# Side-chain replacements in a minibinder against an Asp23/Gls24 family protein

The target was an Asp23/Gls24 family envelope stress response protein from Chloroflexota.

Target sequence: MDNVQESIGRIEVAPDVLVTIAHYATLRVEGVAKMAPIPADVARLFRRESRQAGILLNLSDENKVKFDIYVIMSPHVNIMETSKRLQTAVAEAVDTMVGISVDAVNVHVEDVVYTQEESIN

Starting binder sequence: SSSSEKGKELTEEEKKLVEEFKKEAAKKLKKLGEKSGEKPELEVELLPDGSIEVTLVFKGREHVQKLDRDSLESLKIFLRQILKFIDFLIAEE

In silico complex, binder last:
């Protein structure tokens, strides 16, 4: 059973809902440039529920919700502070939207990229 | 729940809640479509086992939420959370 049952009653939320919330919350964080691909060896350890690029959702038997989020940061950002804001943003969004406590948000900064179109070098 | 003998059919009270939800959802989905440029679609289905399933299709993803019905209160909470999710999507577009 891959759905989370954390709300009052017997509400089951599909992974797509949780991943979509995490996706939007992540991209809204200032300093996150884009989602990074999940490394193939890591992705192979999970079922194909992780159809959202850059986001792995892990649901435990005890309704524990864990995200692993792979991102590429913008230039000139404090990576540690941006990662902490990302963790908070995702956890708060999930709690606010579906009433589920997130047990962990692990941030994987895969690269830093510049979005310059005019300057090469 | 004394009405569980008809668990495969919605009660009158449940039907009213679902109709109100559909009206509110339609307003929000129109707004979401206008902001995003992508047409969302919503379906509410009563499953053979008596569960209620709501599917939102938006930007090529199916967002499925399912309620194993046990009370009118749980239905109210379930539908409210779906409306909150739609509001979240609107705010992020």

All structures and binding outcomes here were computed, so experiments might show something different.

## Glutamate 93 to glutamine

The first mutant changed the binder's glutamate 93 to glutamine, at a loop position that only grazed target Tyr24. With this replacement, predicted binding improved greatly, and the mutant became the parent, the design on which further replacements were made.

Gln93 formed a hydrogen bond with target Tyr24, perhaps because an amide can donate as well as accept one. Binder Asp68 also gained a salt bridge to target Arg10, and binder Lys84 a hydrogen bond to the backbone of target Thr96.

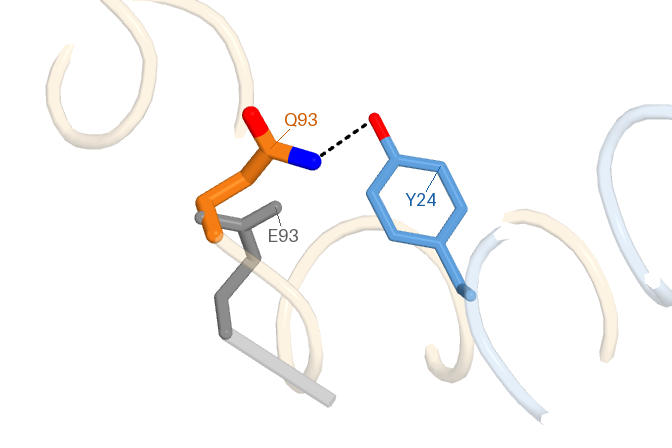
Glutamate 93 to glutamine beside target Tyr24, with the old side chain gray, the new one orange and the target blue. Here and below, any dashes link polar atoms that lie close in one sampled model; the text counts only contacts that most of the models share.

## Arginine 61 to serine

Binder arginine 61, on the third strand, was changed to serine. The arginine had paired with target Asp16, lain against target Gln52 and hydrogen-bonded to the backbone of target Arg51. The prediction was that this replacement would severely compromise binding, so the parent was kept.

Ser61 made no lasting contact with the target. A short, neutral side chain presumably supplied neither the reach nor the charge this site favored.

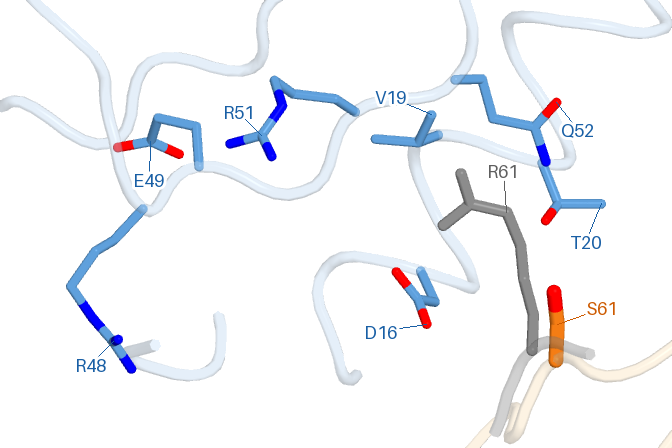
Arginine 61 to serine, with target Asp16, Arg51 and Gln52.

## Lysine 66 to arginine and glutamate 92 to arginine

This mutant changed binder lysine 66 and glutamate 92 to arginine. Lys66 had paired backbone to backbone with target Glu12, while Glu92, on the second helix, had touched target Tyr24 and formed a salt bridge with target Arg28. According to the prediction, the mutant bound far worse than the parent.

Arg66 kept the backbone bond and added a salt bridge to target Glu12, but Arg92 rested against target Arg28 with no bridge. Like charges may have repelled there, although this mutant could not separate the replacements.

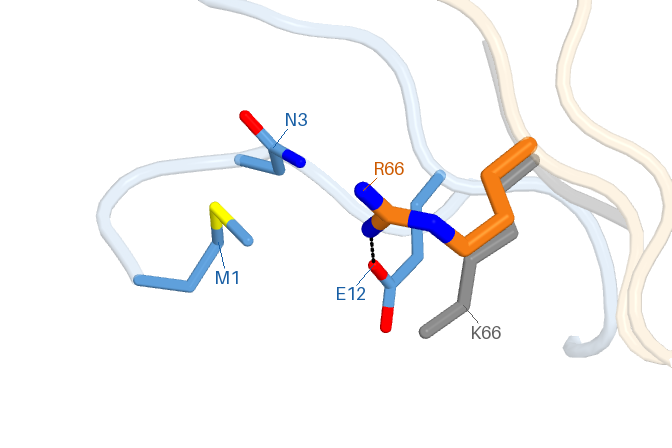
Lysine 66 to arginine, with target Met1, Asn3 and Glu12.

## Leucine 89 to lysine and alanine 91 to proline

In the binder's second helix, leucine 89 was changed to lysine and alanine 91 to proline. Leu89 had leaned on target Tyr24, and Ala91 had no regular partner. With both present, the binder's modelled hold loosened sharply.

The binder could not be placed reliably on the target, so no new contacts could be read. Proline tends to break helices, and lysine brought charge to a hydrophobic position, so either could have been responsible.

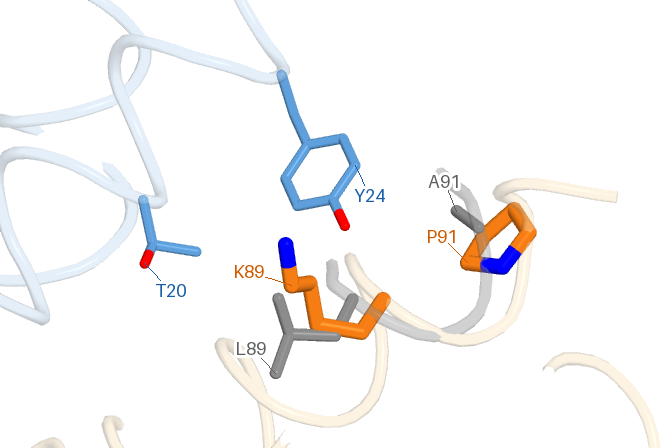
Leucine 89 to lysine and alanine 91 to proline, overlaid on the parent's pose near target Thr20 and Tyr24.

## Glutamine 81 to tryptophan and glutamine 93 to leucine

Binder glutamine 81, which had touched target Val98, was changed to tryptophan, and glutamine 93, the hydrogen-bond partner of target Tyr24, to leucine. With this pair, predicted binding weakened.

Trp81 reached target Ile8, Val13 and Met97 and bonded to the Met97 backbone, while Leu93 merely rested on target Tyr24. The lost hydrogen bond at position 93 may have outweighed the added packing, but neither replacement was tested alone.

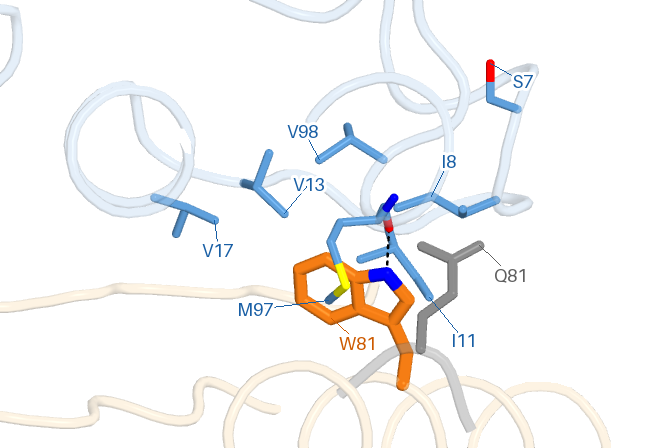
Glutamine 81 to tryptophan among target Ile8, Val13, Met97 and Val98.

## Aspartate 70 to glutamate

Binder aspartate 70, a loop residue in a salt bridge with target Arg10, was changed to glutamate. This replacement was expected to impair binding, and the parent stayed.

Glu70 held no stable contact with the target. The longer side chain may have kept a negative charge near the interface without pairing it usefully.

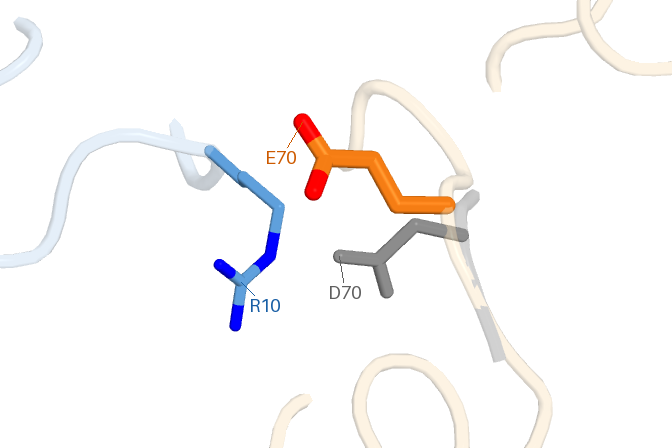
Aspartate 70 to glutamate near target Arg10.

## Aspartate 70 to glutamate and glutamate 92 to aspartate

Here the binder's aspartate 70 went to glutamate and its glutamate 92 to aspartate. The old residues had bridged to target Arg10 and Arg28, respectively. The mutant was predicted to bind much less well than the parent.

Both bridges disappeared: Glu70 only brushed target Arg10, and Asp92 skimmed target His23, Tyr24 and Leu27. Binder His63 also lost its hydrogen bond to target Thr20. The drop exceeded that for Glu70 alone, suggesting that aspartate at position 92 added to the harm.

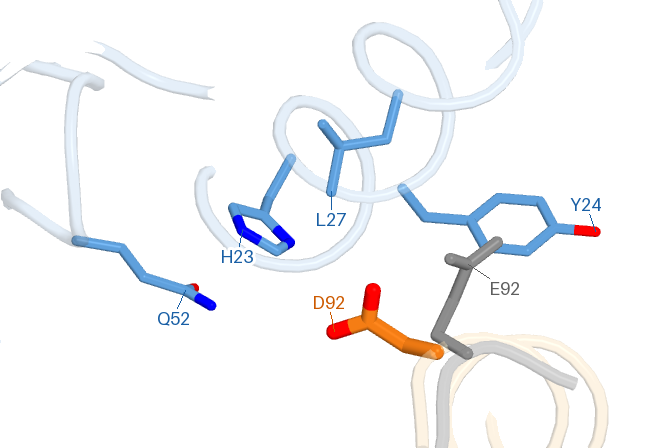
Glutamate 92 to aspartate near target His23, Tyr24 and Leu27, with the parent overlaid on the mutant's pose.

## Glutamate 92 to arginine

Binder glutamate 92, the partner of target Tyr24 and Arg28, was changed to arginine on its own. With arginine present, the computed hold on the target loosened greatly.

No dependable binding arrangement emerged. Repulsion from target Arg28 was a plausible cause, and this replacement could have accounted for the earlier loss alongside Arg66.

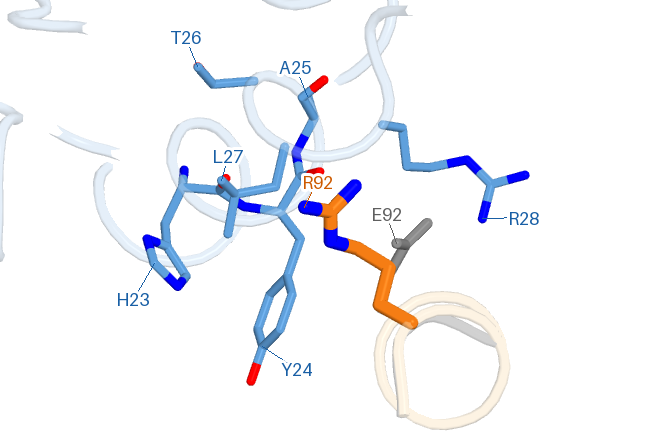
Glutamate 92 to arginine, overlaid on the parent's pose beside target Tyr24 and Arg28.

## Phenylalanine 78 to tyrosine and alanine 91 to glutamine

Binder phenylalanine 78, which had sat against target Ile11, was changed to tyrosine, and alanine 91, which had no consistent contact, to glutamine. With these replacements, predicted binding weakened drastically.

The binder's position on the target became uncertain. A hydroxyl beside the hydrophobic target Ile11 might have been costly to bury, but an effect of Gln91 could not be excluded.

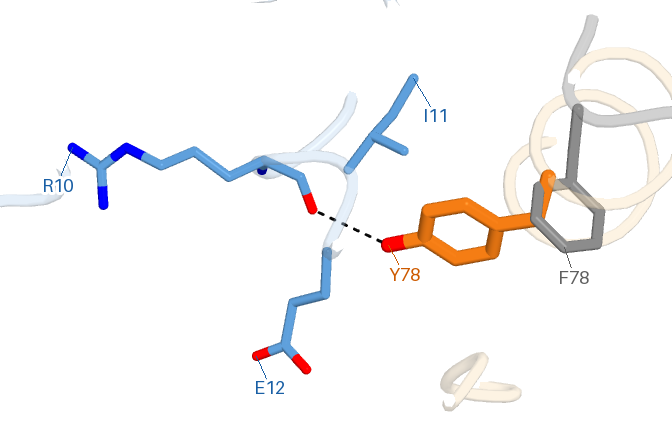
Phenylalanine 78 to tyrosine, with target Arg10, Ile11 and Glu12.

## Aspartate 70 to valine

Binder aspartate 70, still paired with target Arg10 in the parent, was changed to valine. The prediction was that binding would improve, and this mutant became the new parent.

Val70 made no persistent target contact, and binder Asp68 also lost its salt bridge to target Arg10. The contacts did not explain the gain. Since glutamate and valine both gave up the bridge at position 70 with opposite results, removing charge from this loop may have mattered more.

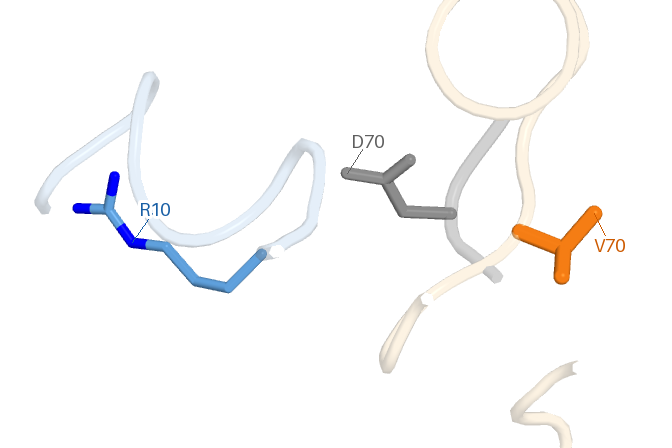
Aspartate 70 to valine near target Arg10.

## Valine 64 to isoleucine and phenylalanine 88 to tryptophan

Binder valine 64 was changed to isoleucine and phenylalanine 88 to tryptophan. Val64 had shared a backbone hydrogen bond with target Ala14, and Phe88 had nestled among target Ile21, Tyr24 and Met97. According to the prediction, the mutant bound far worse than its parent.

Both new residues kept those contacts, though binder Lys84 lost its bond to target Thr96. The larger ring may have crowded its site, but its effect was not isolated.

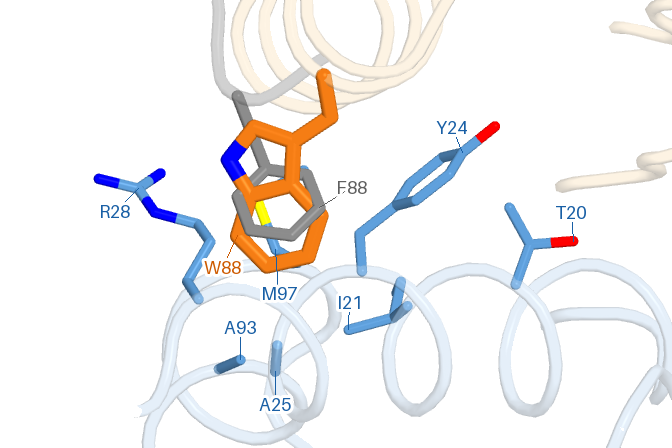
Phenylalanine 88 to tryptophan among target Ile21, Tyr24 and Met97.

## Phenylalanine 88 to valine

Binder phenylalanine 88, in its site between target Ile21, Tyr24 and Met97, was next changed to valine. With valine in place, the modelled hold slackened severely.

Val88 still touched target Tyr24 and Met97 but no longer reached Ile21. Binder His63 lost contact with target Thr20, and binder Lys84 its bond to target Thr96. Valine probably underfilled the hydrophobic site and unsettled the surrounding interface.

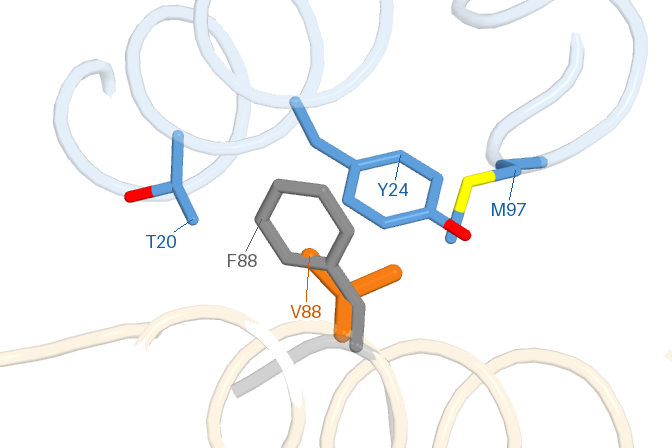
Phenylalanine 88 to valine near target Thr20, Tyr24 and Met97, with the parent overlaid on the mutant's pose.

## Glutamate 92 to aspartate

Binder glutamate 92, which had lain against target Tyr24 and Arg28 and bridged to the latter, was changed to aspartate alone. With this replacement, predicted binding fell steeply.

Asp92 retained the salt bridge and its contact with target Tyr24, losing only the packing against target Arg28. The bridge was evidently not sufficient. Aspartate's poor fit in helices, or a charge held closer to the backbone, may have contributed.

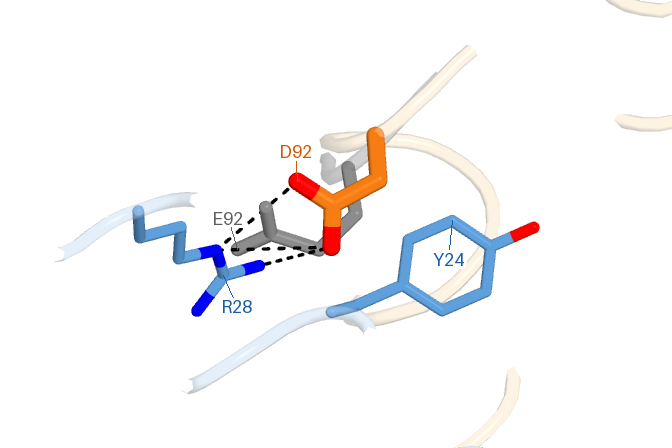
Glutamate 92 to aspartate beside target Tyr24 and Arg28.

## Alanine 91 to glutamate and glutamate 92 to asparagine

Binder alanine 91, without a regular target contact, was changed to glutamate, and glutamate 92, the partner of target Tyr24 and Arg28, to asparagine. Together they were predicted to improve binding, and both were carried into the new parent.

Asn92 touched target Tyr24 but not Arg28, and Glu91 had no fixed partner, so the contacts left the gain unexplained. Glu91 may have preserved a favorable negative charge in the vicinity of target Arg28. Neither replacement could be credited alone, but the direct salt bridge was dispensable in this combination.

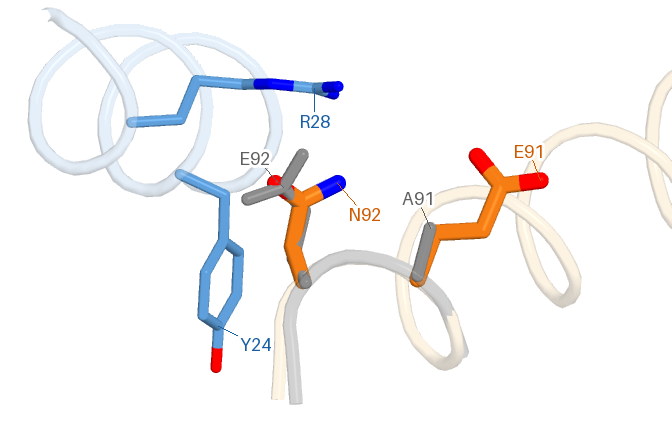
Alanine 91 to glutamate and glutamate 92 to asparagine, with target Tyr24 and Arg28.

## Valine 64 to leucine

Binder valine 64, bonded through its backbone to target Ala14, was changed to leucine. According to the prediction, the mutant bound about as well as the parent, which was retained.

Leu64 made the same backbone bond, which probably depended little on the side chain. This tolerance cast further suspicion on Trp88 in the earlier pair, although isoleucine need not behave like leucine.

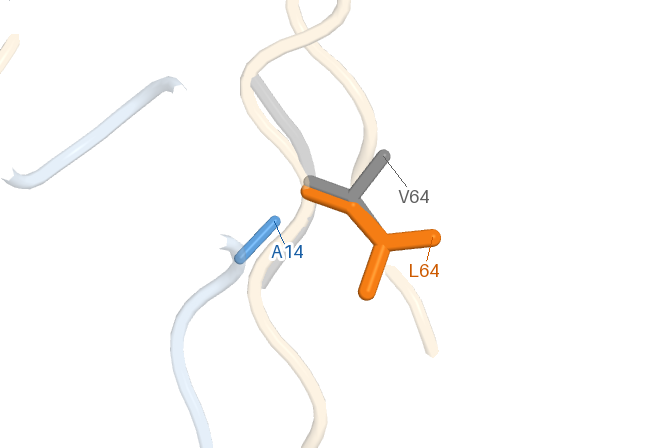
Valine 64 to leucine beside target Ala14.

## Glutamine 81 to arginine

Binder glutamine 81, which in this parent touched target Ile11 and Val98, was changed to arginine. With arginine present, the predicted hold stayed about the same, and the replacement was not kept.

Arg81 lay against target Met97 and Val98, and binder Phe85 and Phe88 gained contacts with target Met97 and Ala25, respectively. Binder Lys84, however, lost its bond to target Thr96 and its contact with Met97, so gains and losses may have cancelled.

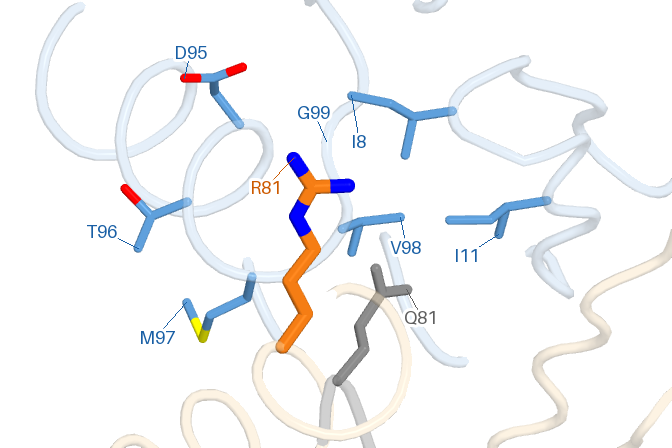
Glutamine 81 to arginine near target Ile11, Met97 and Val98.

## The best design and what the target favored

The best design combined aspartate 70 to valine, alanine 91 to glutamate, glutamate 92 to asparagine and glutamate 93 to glutamine. It was predicted to bind far better than the start, with a confidently modelled interface.

Final binder sequence: SSSSEKGKELTEEEKKLVEEFKKEAAKKLKKLGEKSGEKPELEVELLPDGSIEVTLVFKGREHVQKLDRVSLESLKIFLRQILKFIDFLIENQ

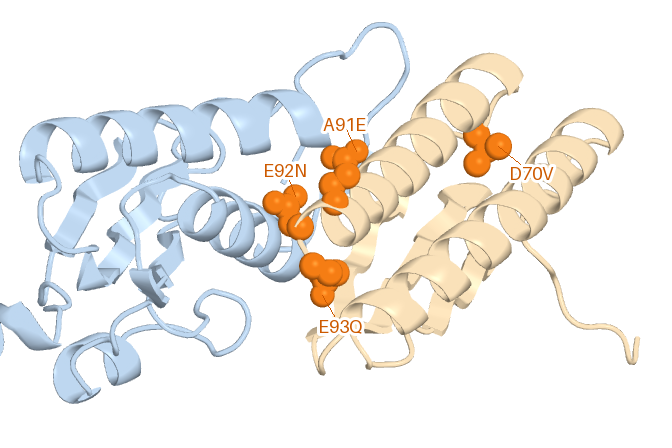
The whole final complex, with the target pale blue, the binder pale orange and side chains that differ from the start as orange spheres.

The predictions favored a binder that held this target with a strand and a helix. Along the strand and its adjoining loop, binder positions 64, 66 and 68 made backbone hydrogen bonds to target Ala14, Glu12 and Arg10, and position 64 accepted valine or leucine. A long, positive arginine was preferred at binder position 61, facing target Asp16, while binder His63 bonded to target Thr20.

On the helix, binder Phe78, Phe85, Phe88 and Leu89 covered a largely hydrophobic surface that included target Ile11, Val17, Ile21, Tyr24 and Met97, with phenylalanine the best residue tried at position 88. Near target Tyr24, the predictions favored neutral amides on the binder: glutamine at 93, and asparagine at 92 when accompanied by glutamate at 91. At loop position 70, they preferred valine to either acidic residue.

The predictions argued against small side chains at binder positions 61 and 88, and against arginine or aspartate at 92. Tyr78, Trp88, Lys89 and Pro91 in the binder were also suspect, though each was seen only in a double mutant. Salt bridges alone were a poor guide, since some of the favored designs gave one up.